# Substitutions in a minibinder against Leptospira thymidylate kinase

The surface of Leptospira thymidylate kinase covered by this 80-residue minibinder comprised strands, their adjoining loops and flanking helices. Computation, not measurement, supplied every structure and every judgement of whether binding rose, fell or held.

Target sequence: MPFKSQFFVFEGIDGSGKTTVSKKVSEILSTKSISNLWHREPTDSIHGQKIREFLQGKIKLTPDEQLKLFLLDREFSVNETILPTLKSDTCLVQDRYYFSTAAYQGRDEEHAADILYMNEDKGFPEPNRVYFLDLSPEEALERRNTRGGNKEAFDDEKEQTRIYQNYLAILPESTIFVDATADLEEVVNFCVEDILLSLSLKT

Starting binder: GETEEEAMKRRRKLLRENFLVMRKVMKLLKAGDPAAETLYESFHAFLVKLKEDATDPKDIKFYAMQIERNILAYNFYASR

Binder helix 1 initially lay against target D134, L168 and F177, while helix 3 ran from target E173 to the helix bearing F190. Below, residues numbered above 80 belong to the target and the rest to the binder. Each mutant was made from and compared with the baseline, the best design at that point.

## Helix 1 and the acidic patch around D179

The M26R substitution made the binder's predicted hold on the target much tighter. In helix 1, methionine had only grazed target D179, whereas arginine formed salt bridges with D179 and E186, hydrogen-bonded to T181 and lay against A182. A positive charge plausibly suited this acidic patch, although the pose also shifted, bringing binder R16 to target D134 and Y164, so the gain may not have been purely local. This mutant became the baseline.

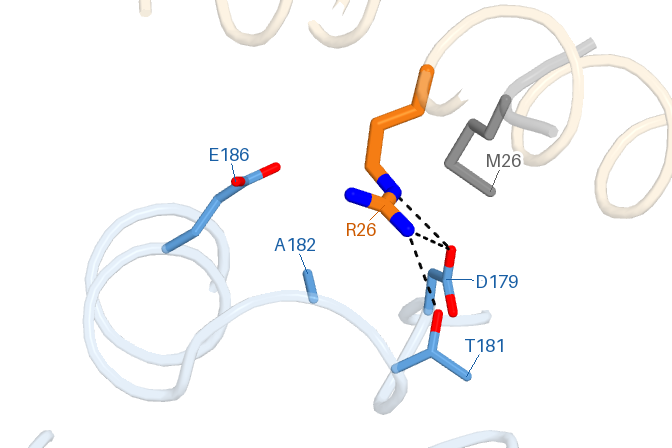
M26R is shown with the old side chain in gray, the new one in orange and target D179, T181, A182 and E186 in blue. In every panel, a dashed line is a polar contact in that particular model; the text follows the consensus of the predictions, so the two can differ.

The modelled interaction of the R26P/K30A/F62G/Y77A mutant lost much of the baseline's strength. No reliable pose emerged. The substitutions removed the R26 charge and the helix 3 rings that had rested on target E173 and F190, and proline and glycine tend to destabilize helices, but no single cause could be isolated.

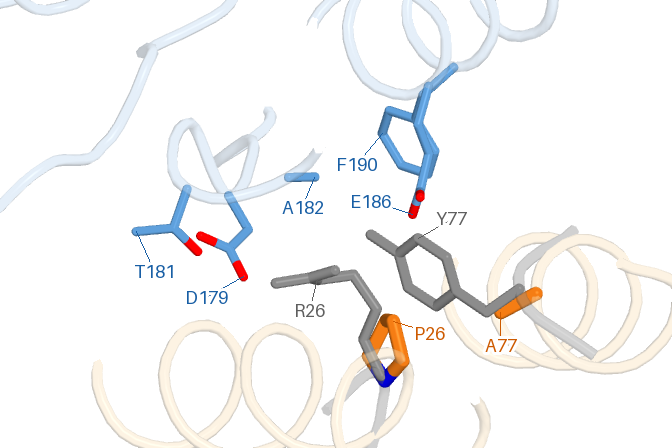
R26P and Y77A are laid onto the baseline pose beside target D179, T181, A182, E186 and F190.

With R23H included, the binder was expected to fall far short of the baseline. R23, in helix 1, had paired with target D134 and leaned on D179; histidine merely brushed E186 and F190 in a shifted pose, and binder R26 lost its bridge to E186. Shorter and mostly uncharged, histidine was probably a poor partner for these carboxylates.

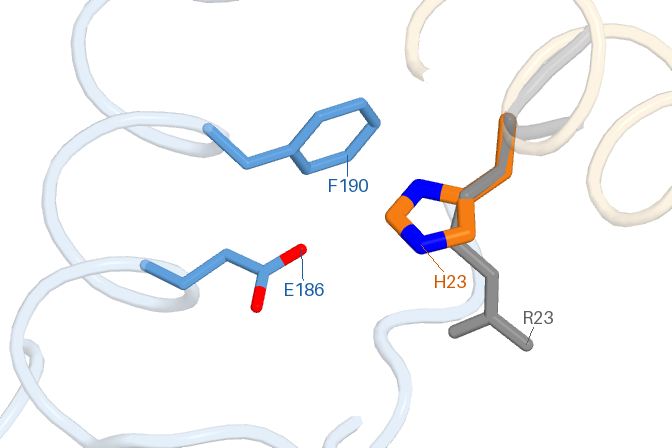
R23H is shown near target E186 and F190, with the old binder laid onto the new pose.

## Helix 3 and the target helix bearing F190

The F76I mutant was predicted to bind less avidly than the baseline. Isoleucine retained the ring's contacts with target E186, N189 and F190 but not E193, suggesting that it covered this helix less fully. Contacts also rearranged elsewhere: binder L15 left target F177, and R23 exchanged its D134 salt bridge for one with D179.

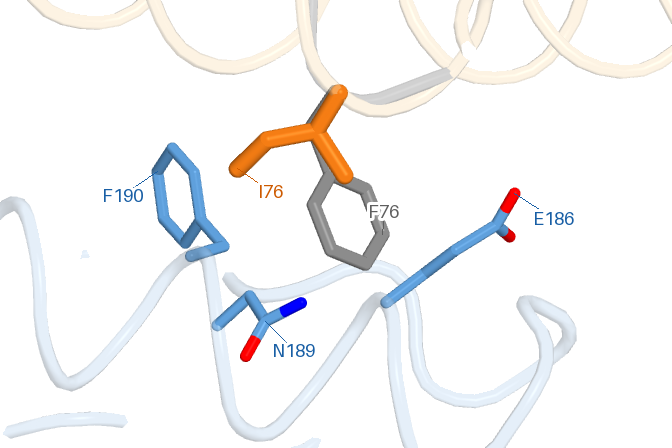
F76I is shown against target E186, N189 and F190, with the old binder laid onto the new pose.

With L72F, computed binding came out stronger than for the baseline. Leucine had scarcely reached target L197, whereas phenylalanine rested against F190, E193, D194 and L197. The larger ring probably buried more nonpolar surface between the two helices. L72F was carried forward with M26R.

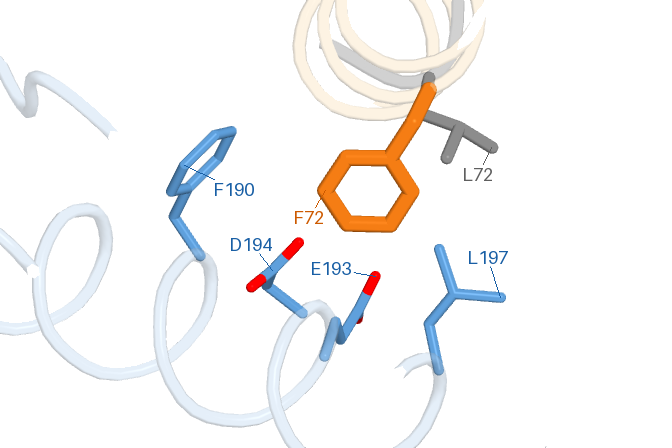
L72F is shown with target F190, E193, D194 and L197.

Y77W amounted to a neutral change in the predictions. Tryptophan kept the tyrosine's contact with target F190 and added one with E186, while binder R26 lost its salt bridge to E186. These effects may have offset each other, and the baseline retained tyrosine.

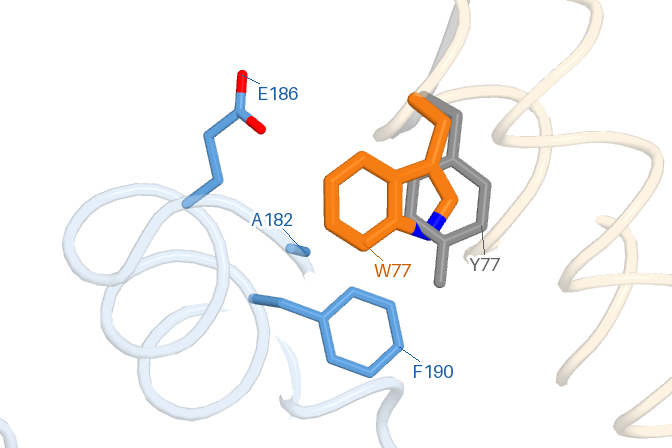
Y77W is shown with target A182, E186 and F190.

## The F177 strand and its neighbouring loops

The R26K substitution left the predicted hold neither tighter nor looser. Lysine reproduced arginine's salt bridges with target D179 and E186, though not its packing against D179 and A182, which apparently mattered little. Arginine stayed in the baseline.

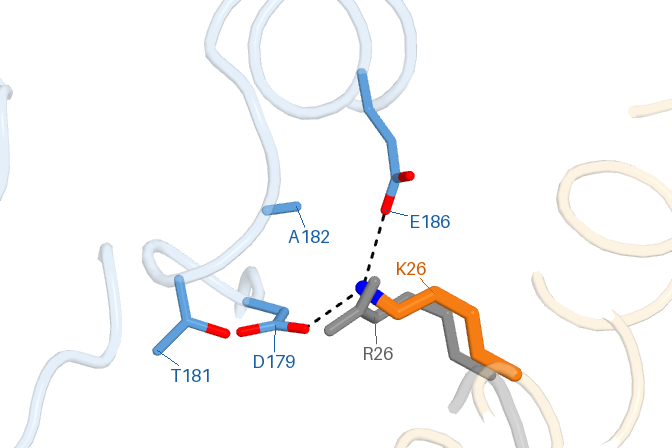
R26K is shown with target D179, T181, A182 and E186.

The modelled interaction of L15Q/F19H/K24R/R69N kept roughly the baseline's strength. In helix 1, Q15 and H19 preserved their predecessors' packing around target F177 and added hydrogen bonds, Q15 to the P172 and E173 backbone and H19 to D134. Position 24 made no lasting contact either way. In helix 3, N69 removed a positive charge near target R129 but gave up a hydrogen bond to the S174 backbone. Gains and losses may have balanced, and the set was not retained.

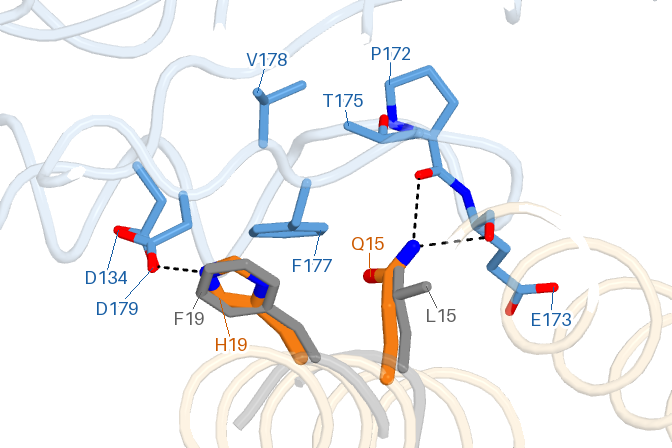
F19H and L15Q are shown with target D134, P172, E173, F177, V178 and D179.

Carrying R12I/F19Y/R23K/F72V, the binder was expected to underperform the baseline. I12 lost arginine's hydrogen bonds to the target A169 and L171 backbone, K23 lacked the salt bridge to D134, and V72 touched only L197. Y19 gained a hydrogen bond to D134, but binder R16 let go of D134 and Y164. The losses presumably dominated, although their individual shares were unresolved.

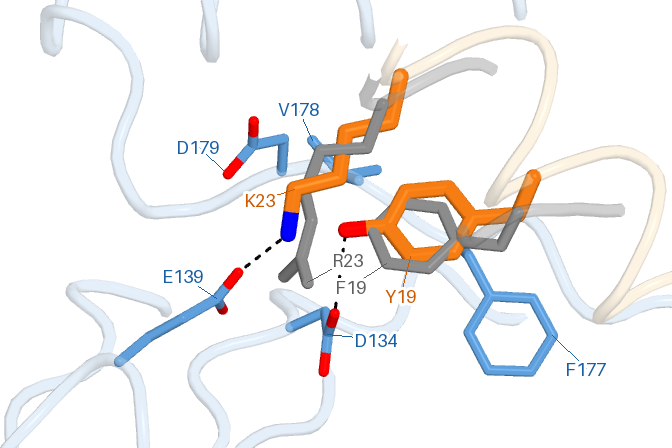
F19Y and R23K are shown with target D134, F177, V178 and D179.

## The F190 surface and the acidic patch

The F72D mutant was predicted to bind far less avidly than the baseline. Aspartate kept none of the ring's packing and found no stable partner. A short carboxylate probably failed to cover target F190 and L197 and may have been repelled by E193 and D194.

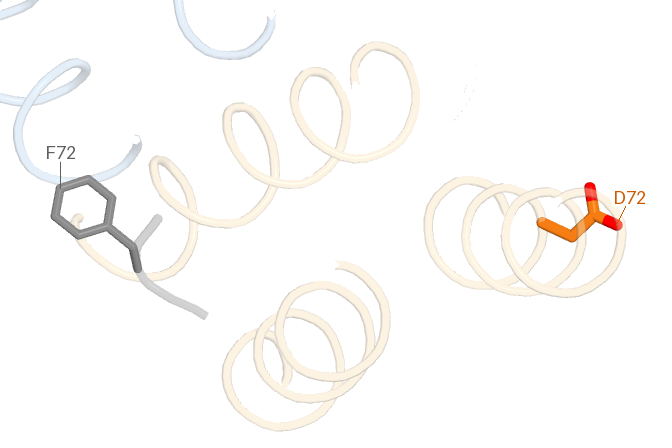
F72D is shown with the old binder laid onto the new pose and no target residue close enough to draw.

With R23H, now on the baseline containing F72, computed binding came out much weaker. Histidine hydrogen-bonded to target D179, but the D134 salt bridge disappeared and binder F19 lost contact with V178. Both R23H mutants thus pointed to a preference for a long, positively charged side chain here.

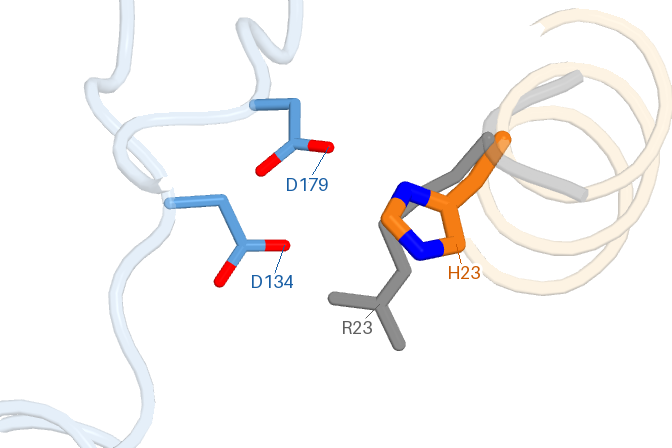
R23H is shown with target D134 and D179.

K30R was, in sum, a neutral change for predicted binding. This helix 1 position traded a salt bridge with target D183 for one with E186, apparently an even exchange, and lysine was kept.

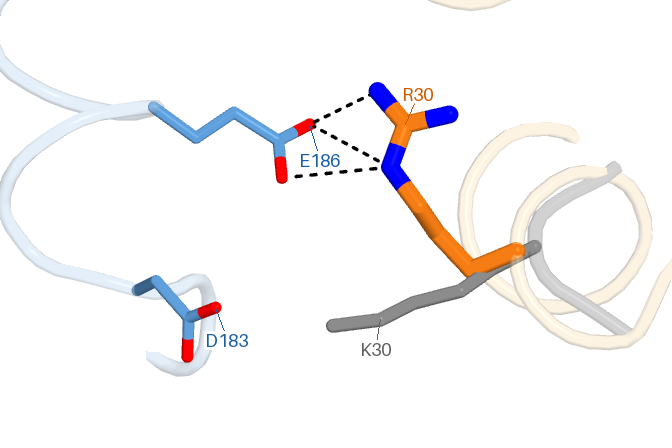
K30R is shown with target D183 and E186.

The R26T substitution neither tightened nor loosened the predicted hold. Threonine made no persistent contact, forfeiting the salt bridges to target D179 and E186, while binder Y77 gained a hydrogen bond and packing with E186. That may have compensated, but the contacts did not fully explain why arginine was dispensable here after its large earlier benefit. The baseline was unchanged.

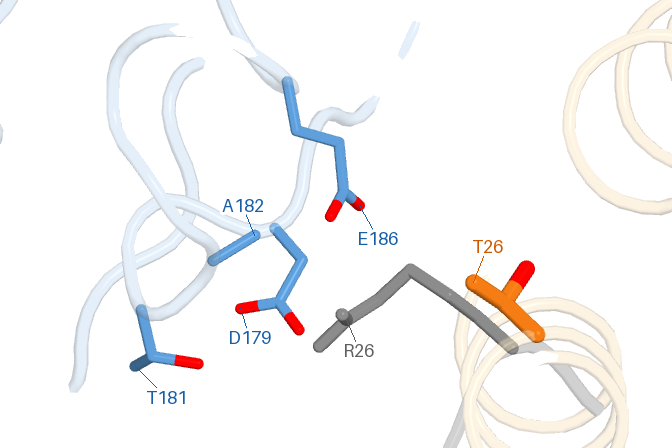
R26T is shown with target D179, T181, A182 and E186.

The modelled interaction of the F72R mutant lost a great deal of strength against the baseline. Arginine held no steady contact where the ring had met target F190 and L197, and the binder adopted a different pose. Since either charge fared badly, this site appeared to need nonpolar bulk despite its acidic neighbours.

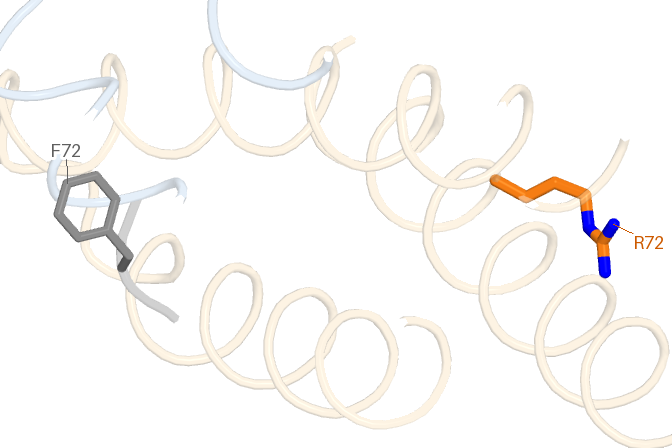
F72R is shown with the old binder laid onto the new pose and no target residue near enough to draw.

## The E173 loop and surrounding surface

With L15M included, the binder was expected to track the baseline closely. Methionine lay against target E173 and F177 just as leucine had, consistent with their similar size and nonpolar character. It was not carried forward.

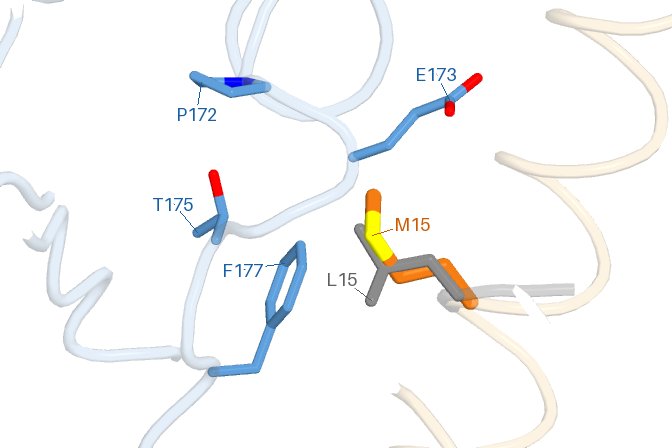
L15M is shown with target P172, E173, T175 and F177.

The L15R/R16H/F43Q/Y77W mutant was predicted to bind more avidly than the baseline. R15 kept leucine's packing and added hydrogen bonds to the target backbone at L168, L171 and P172. H16 replaced the D134 salt bridge with a hydrogen bond, kept the bond to Y164 and nestled against Y164, L168 and F177. Position 43, in helix 2, had no steady contact before or after, while W77 reached A182 and E186 as well as F190. Y77W alone had been neutral, suggesting a role for the other substitutions, but none could be credited individually. All were retained.

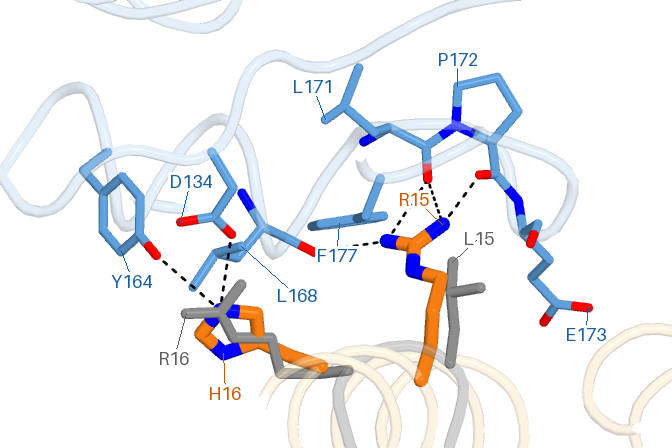
L15R and R16H are shown with target D134, Y164, L168, L171, P172, E173 and F177.

## The whole interface

The best design overall was L15R/R16H/M26R/F43Q/L72F/Y77W, with a confidently modelled interface and far stronger predicted binding than the start.

Final binder: GETEEEAMKRRRKLRHENFLVMRKVRKLLKAGDPAAETLYESQHAFLVKLKEDATDPKDIKFYAMQIERNIFAYNFWASR

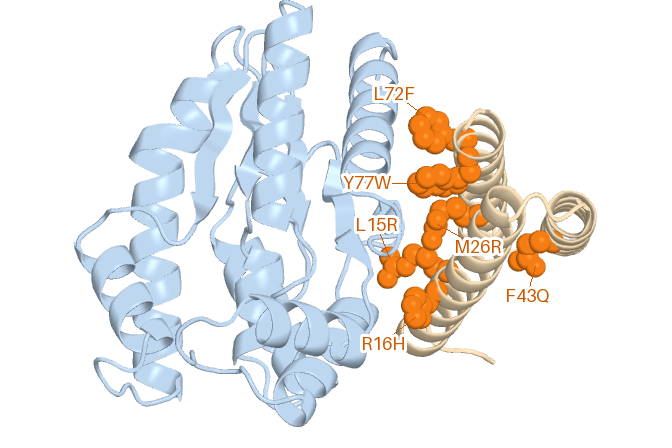
The final complex is shown with the target in pale blue, the binder in pale orange and side chains differing from the start as orange spheres.

On binder helix 3, the predictions favored phenylalanine at 72 and 76 against the target helix bearing F190, with tyrosine or tryptophan at 77. On helix 1, they favored arginine at 23 beside target D134 and D179, and, within a combined change, R15 and H16 for packing and hydrogen bonding around L168 and F177. Every residue tried at 19 had a ring and covered the F177 strand. Arginine was much preferred to methionine at 26, although lysine and threonine later matched it, and either lysine or arginine served at 30. The predictions argued against a charge at 72, histidine at 23, isoleucine at 76, and combining helix-breaking residues with the removal of interface rings.